# Fitting a nanobody to a charged helical surface of a DUF4240 protein

The site on this DUF4240 domain-containing protein from Marivirga lumbricoides posed a problem of mixed chemistry. Its helices carried many acidic side chains, interspersed with basic and hydrophobic ones. A binder had to cover the nonpolar surface while leaving the charges either paired or in water.

Nothing here was made or assayed; all structures and binding outcomes are predictions.

Target sequence: MEDLKERIFKVIEKQVEMKEFENWLYSNVQLSERMDEELILQLYIFNYNQQGVGYEFKTLFLSFFEEREFTDWKIITNLETLSEGCKEPETILADFCDLGYENYPYLTSIGYNKYELEDYAYFNRSREQMINEIQEEASRLLAEIKDWLRTHPGEDLSKFESRTKKIDMIPNNFPENVIKTESTSNKWWEFWK

Starting nanobody: DVQLVESGGGLVQPGGSLRLSCAASGRSIENYNVGWFRQAPGKAREFVVAIGWYGDTQDAVSLEGRFTISRDNAKNTVYLQINSLRPEDTAVYYCASSRASLYPDLSSPDTYDYWGQGTLVTVSS

Residues are numbered sequentially along each chain, rather than by an antibody scheme. Every swap was made in the nanobody, and each design was compared with the best so far, called the reference.

## D56N and P104G

Asp56 in CDR2 had no lasting target contact, and Pro104 in CDR3 only grazed target Glu6. The double swap was predicted to be advantageous and became the reference.

Neither new residue added a contact. Elsewhere, binder Arg99 and Ala100 engaged target Glu80 and binder Asn31 reached target Leu142, though some polar contacts disappeared. Glycine may have let CDR3 resettle, but neither swap was tested alone.

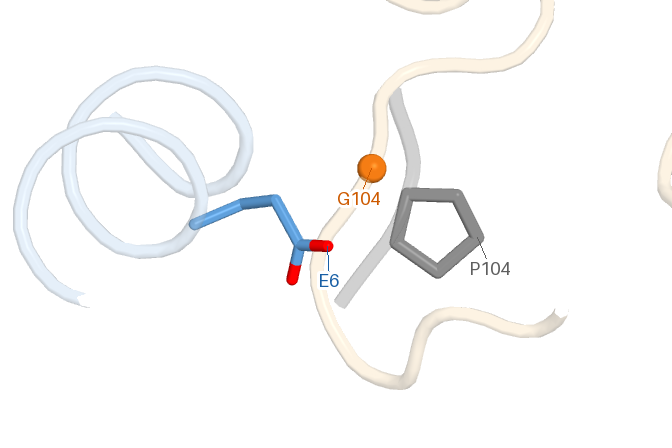
P104G near target Glu6, with the old side chain in gray, the new in orange and target residues in blue. Only one of the repeated predictions is pictured each time, with dashes for its possible hydrogen bonds; the discussion ignores those that don't recur across predictions.

## D105R

Asp105 in CDR3 lay against target Asp3, pairing two negative charges. Arginine was predicted to be tolerated, without a net gain, and the reference stood.

Arg105 formed a salt bridge and a backbone hydrogen bond with that aspartate. The cost of desolvating and ordering a long side chain may have offset the better charge match.

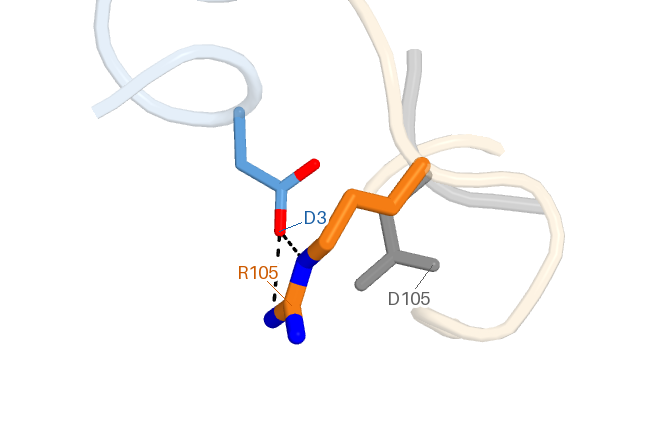
D105R beside target Asp3.

## Y54F

Tyr54 in CDR2 rested on target Lys146, Leu149 and Arg150. Removing its hydroxyl gave a poorer predicted binder.

Phe54 kept all three partners, so the contacts did not explain the decline. A polar group may suit a position flanked by basic residues.

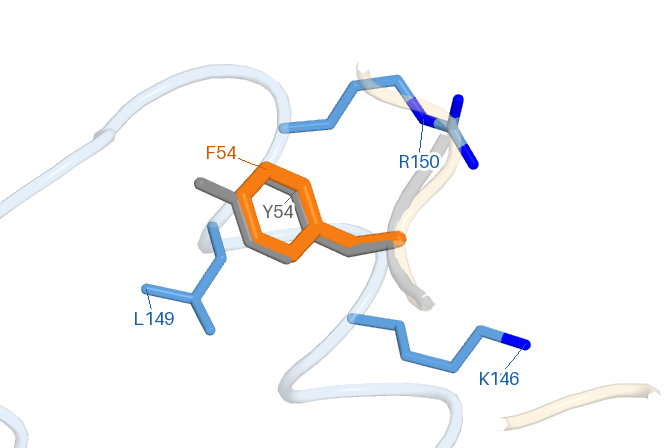
Y54F with target Lys146, Leu149 and Arg150.

## Y32H

In the reference, Tyr32 of CDR1 only brushed target Glu80 and Glu84. The histidine design was superior by the score and was carried forward.

His32 itself made little contact, but binder Asn31 now packed on target Glu80, and binder Arg99 regained a hydrogen bond to target Thr77. The smaller ring plausibly gave its neighbors room to settle.

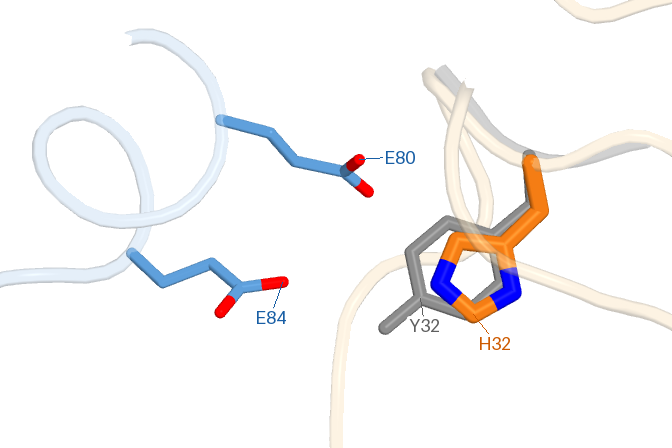
Y32H near target Glu80 and Glu84.

## A100S and D110E

In CDR3, Ala100 made a backbone hydrogen bond to target Glu80, while Asp110 hydrogen-bonded to target Arg7 and Trp24. Together, the swaps were predicted to be damaging.

Those bonds survived, and Ser100 added another to the same glutamate. The contacts offered no explanation, and neither swap could be singled out.

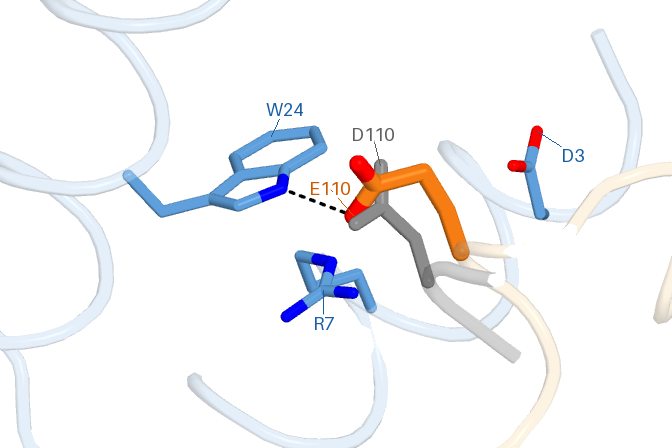
D110E with target Asp3, Arg7 and Trp24.

## S107R

Ser107 in CDR3 had no persistent partner on the target. The score was essentially unchanged with arginine, and the swap was not kept.

Arg107 found no partner either. Its positive charge probably stayed in solvent, too remote to exploit the acidic surface.

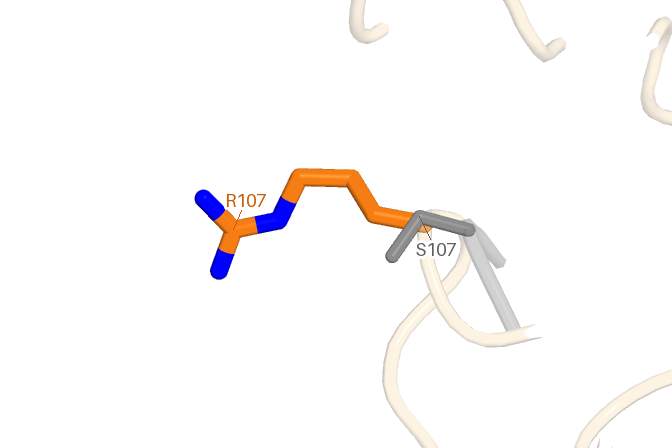
S107R, with no target residue near enough to draw.

## H32Y, A100S, D105S and S107R

Binder His32 skimmed target Glu80, which Ala100 bonded through its backbone. Binder Asp105 sat near target Asp3, and Ser107 was free. This combination was a much poorer predicted binder.

Tyr32, Ser100 and Ser105 hydrogen-bonded to target Glu84, Glu80 and Asp3, respectively. However, both contacts gained with His32 vanished, and binder Trp53 lost target Leu142. The new bonds may have come at the expense of overall fit.

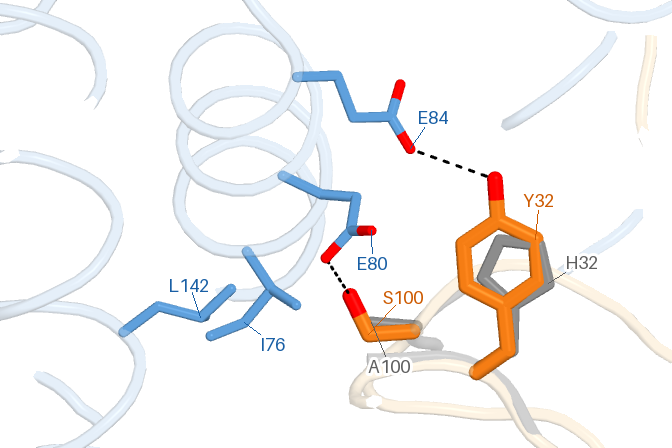
A100S and H32Y among target Ile76, Glu80, Glu84 and Leu142.

## E30S, H32Y, D105S and D110E

Glu30 in CDR1 bonded to target Lys146 through its backbone. Binder His32 lay near target Glu80, Asp105 near target Asp3, and Asp110 bonded to target Arg7 and Trp24. The design proved inferior by the score.

Ser30 preserved the backbone bond, but Glu110 lost both hydrogen bonds and merely leaned on the tryptophan. Restoring Tyr32 again coincided with binder Asn31 leaving target Glu80. Either loss could have contributed.

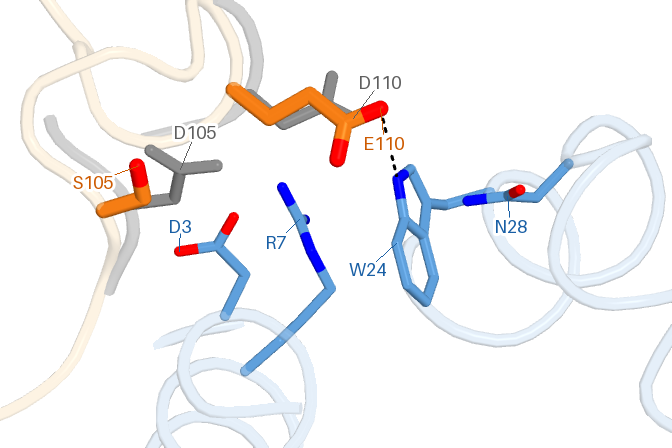
D110E and D105S with target Asp3, Arg7, Trp24 and Asn28.

## N31D, Y54P, G55Y and S108F

Binder Asn31 touched target Glu80, Leu142 and Lys146, and Tyr54 covered target Lys146, Leu149 and Arg150. Binder Gly55 and Ser108 grazed target Arg150 and Asp3, respectively. These swaps were predicted to be severely damaging.

No reliable binding geometry emerged. Proline followed by a bulky tyrosine might have distorted CDR2, and Asp31 might have repelled target Glu80, but both ideas remained conjecture.

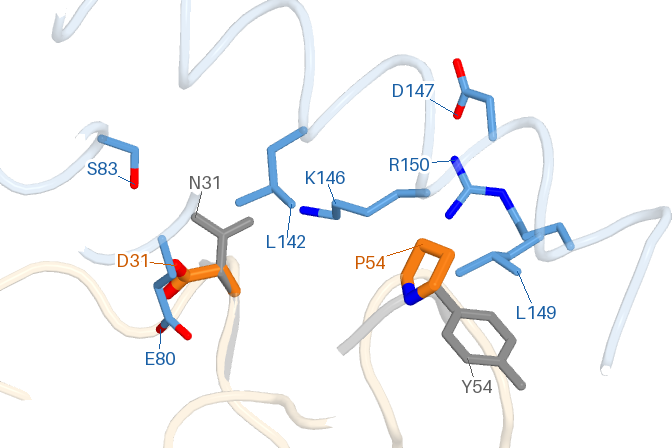
N31D and Y54P laid onto the reference pose, near target Glu80, Leu142, Lys146, Leu149 and Arg150.

## R99Y

Arg99 in CDR3 hydrogen-bonded to target Thr77 and Thr81 and formed salt bridges with target Glu80 and Glu84. With tyrosine, the nanobody was a far poorer predicted binder.

Only packing on Glu80 remained. A neutral ring evidently could not replace a guanidinium group, which offers both positive charge and several hydrogen-bond donors to this acidic patch.

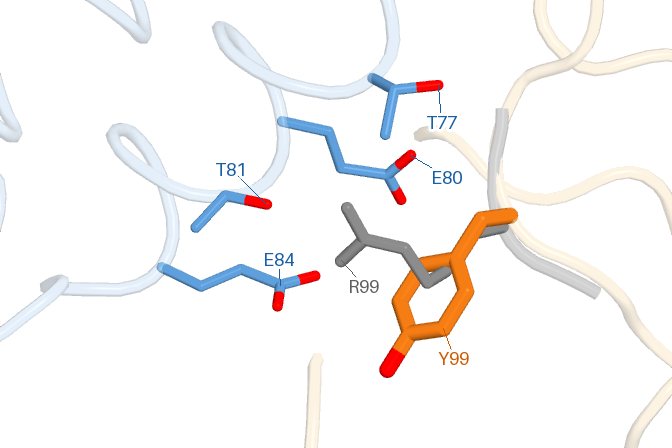
R99Y facing target Thr77, Glu80, Thr81 and Glu84.

## Y54L, S101E, Y103F and D105R

Binder Tyr54 lay on the target's Lys146–Arg150 stretch, Ser101 bonded to target Glu6, and Asp105 neighbored target Asp3. Binder Tyr103 packed against target Glu2, Lys5, Phe9, Glu69 and Trp73, also bonding to the Glu69 backbone. The result was greatly inferior by the score.

The modelled nanobody shifted to another pose, with Phe103 near target Tyr26 and Tyr44, and Arg105 paired with target Glu22. Placing Glu101 beside target Glu6 or removing the Tyr103 hydroxyl could have disfavored the original arrangement.

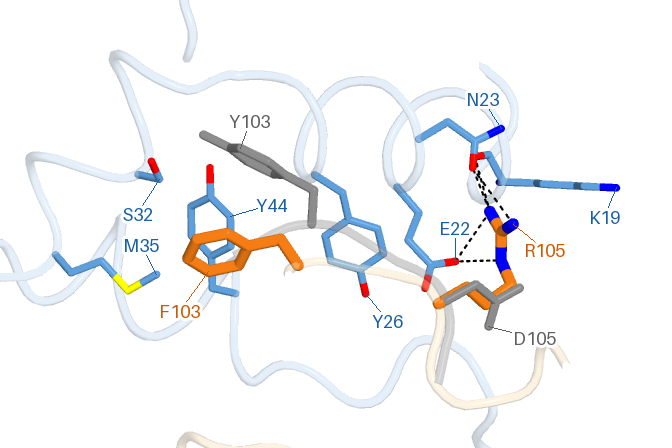
Y103F and D105R near target Lys19, Glu22, Tyr26 and Tyr44, with the reference binder laid onto the variant's pose.

## Y103R

Binder Tyr103, seated among target Glu2, Lys5, Phe9, Glu69 and Trp73, was here replaced alone. The prediction was of heavy damage.

Arg103 touched only Glu2 and lost the bond to the Glu69 backbone. Despite the surrounding acids, this niche appeared to need a ring that could pack against the target's aromatics.

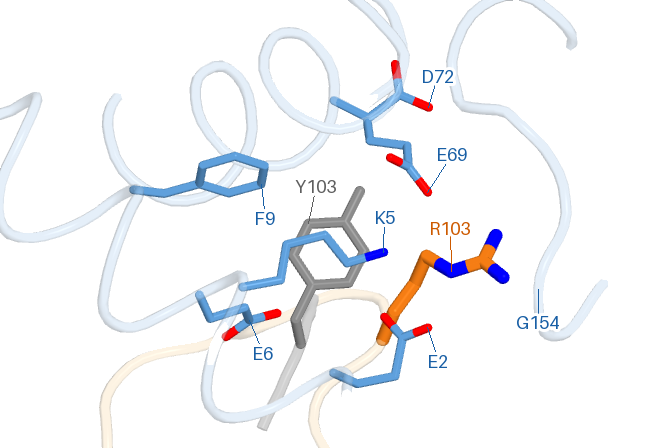
Y103R among target Glu2, Lys5, Glu6, Phe9 and Glu69.

## R27G, R99A, Y103R and G104E

Arg27 in CDR1 paired with target Glu84, and binder Arg99 held the target's Thr77–Glu84 patch. Binder Tyr103 filled its aromatic niche, while Gly104 brushed target Glu2 and Asp3. Predicted binding was far poorer after these swaps.

Gly27 and Ala99 gave up the salt bridges. Arg103 paired with target Glu6 but approached target Lys10, and Glu104 met the like charge of target Glu2. Losing Arg99 and Tyr103, each costly to replace alone, probably explained much of the decline.

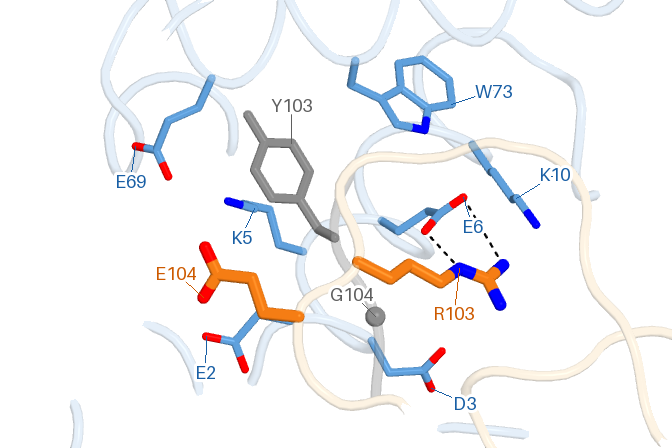
Y103R and G104E near target Glu2, Asp3, Glu6, Lys10 and Trp73.

## N31Y, Y54R, S101N and Y103R

Binder Asn31 and Tyr54 both contacted target Lys146, while Ser101 bonded to target Glu6 and Tyr103 packed on target Phe9 and Trp73. By the score, this design was vastly inferior.

Its placement was too uncertain to assign contacts. Y103R was already a predicted liability, and Arg54 may have added repulsion from target Lys146 and Arg150.

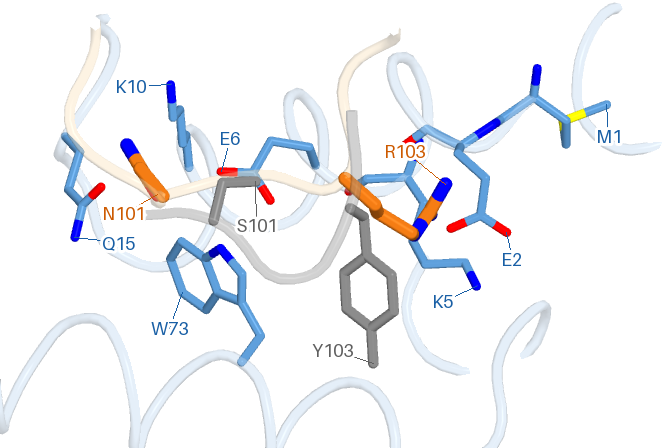
Y103R and S101N laid onto the reference pose, near target Glu2, Lys5, Glu6, Lys10 and Trp73.

## N31F, Y54T, G55D and Q58E

Binder Asn31 contacted target Glu80, Leu142 and Lys146, and Tyr54 spanned target Lys146, Leu149 and Arg150. Binder Gly55 grazed that arginine, while Gln58 had no stable partner. These swaps made a better predicted binder, which became the reference.

Phe31 packed on target Leu142, Ala143 and Lys146. Thr54 retained the lysine and Leu149, Asp55 formed a salt bridge with the lysine, and Glu58 stayed free. Added nonpolar packing and charge pairing plausibly outweighed lost hydrogen bonds and the approach of framework Arg71 to the same lysine. No swap could be credited individually.

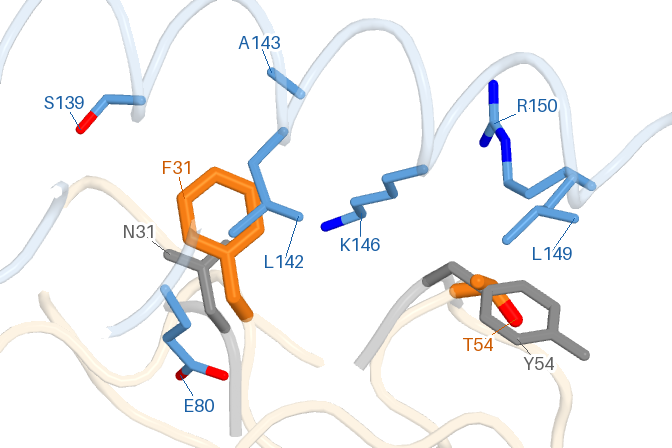
N31F and Y54T with target Leu142, Ala143, Lys146, Leu149 and Arg150.

## What the target wants from a binder

The best design carried N31F, Y32H, Y54T, G55D, D56N, Q58E and P104G. It was a far better predicted binder than the start, with a confidently modelled interface.

Its sequence: DVQLVESGGGLVQPGGSLRLSCAASGRSIEFHNVGWFRQAPGKAREFVVAIGWTDNTEDAVSLEGRFTISRDNAKNTVYLQINSLRPEDTAVYYCASSRASLYGDLSSPDTYDYWGQGTLVTVSS

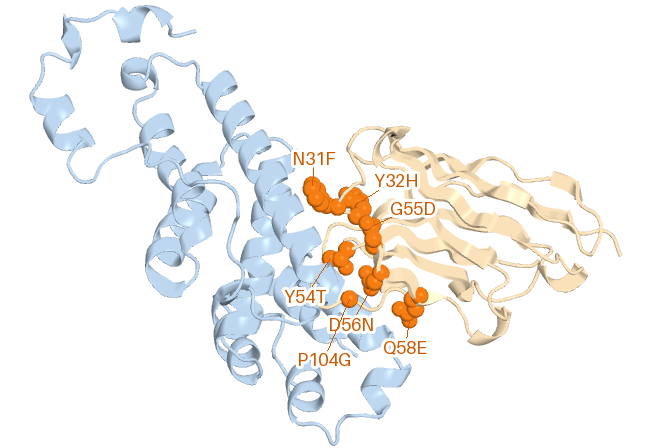
The whole complex, with the target in pale blue, the binder in pale orange and side chains changed from the start as orange spheres.

The predictions most clearly favored two CDR3 anchors: Arg99 against target Thr77, Glu80, Thr81 and Glu84, and Tyr103 packed on target Phe9 and Trp73. Binder Arg27 supplied another salt bridge to target Glu84, and Asp110 hydrogen-bonded to target Arg7 and Trp24. Binder Trp53 and Leu102, never varied, covered target Ile76.

Around target Leu142, Lys146 and Leu149, the favored combination was aromatic side chains at binder positions 31 and 53, a small polar one at 54 and an acid at 55. Histidine was preferred to tyrosine at binder position 32.

The predictions argued against replacing either anchor, or removing only the hydroxyl of binder Tyr54. Arginine at binder positions 105 or 107 earned nothing, suggesting that on this acidic target, added charge needs both a partner and a good fit.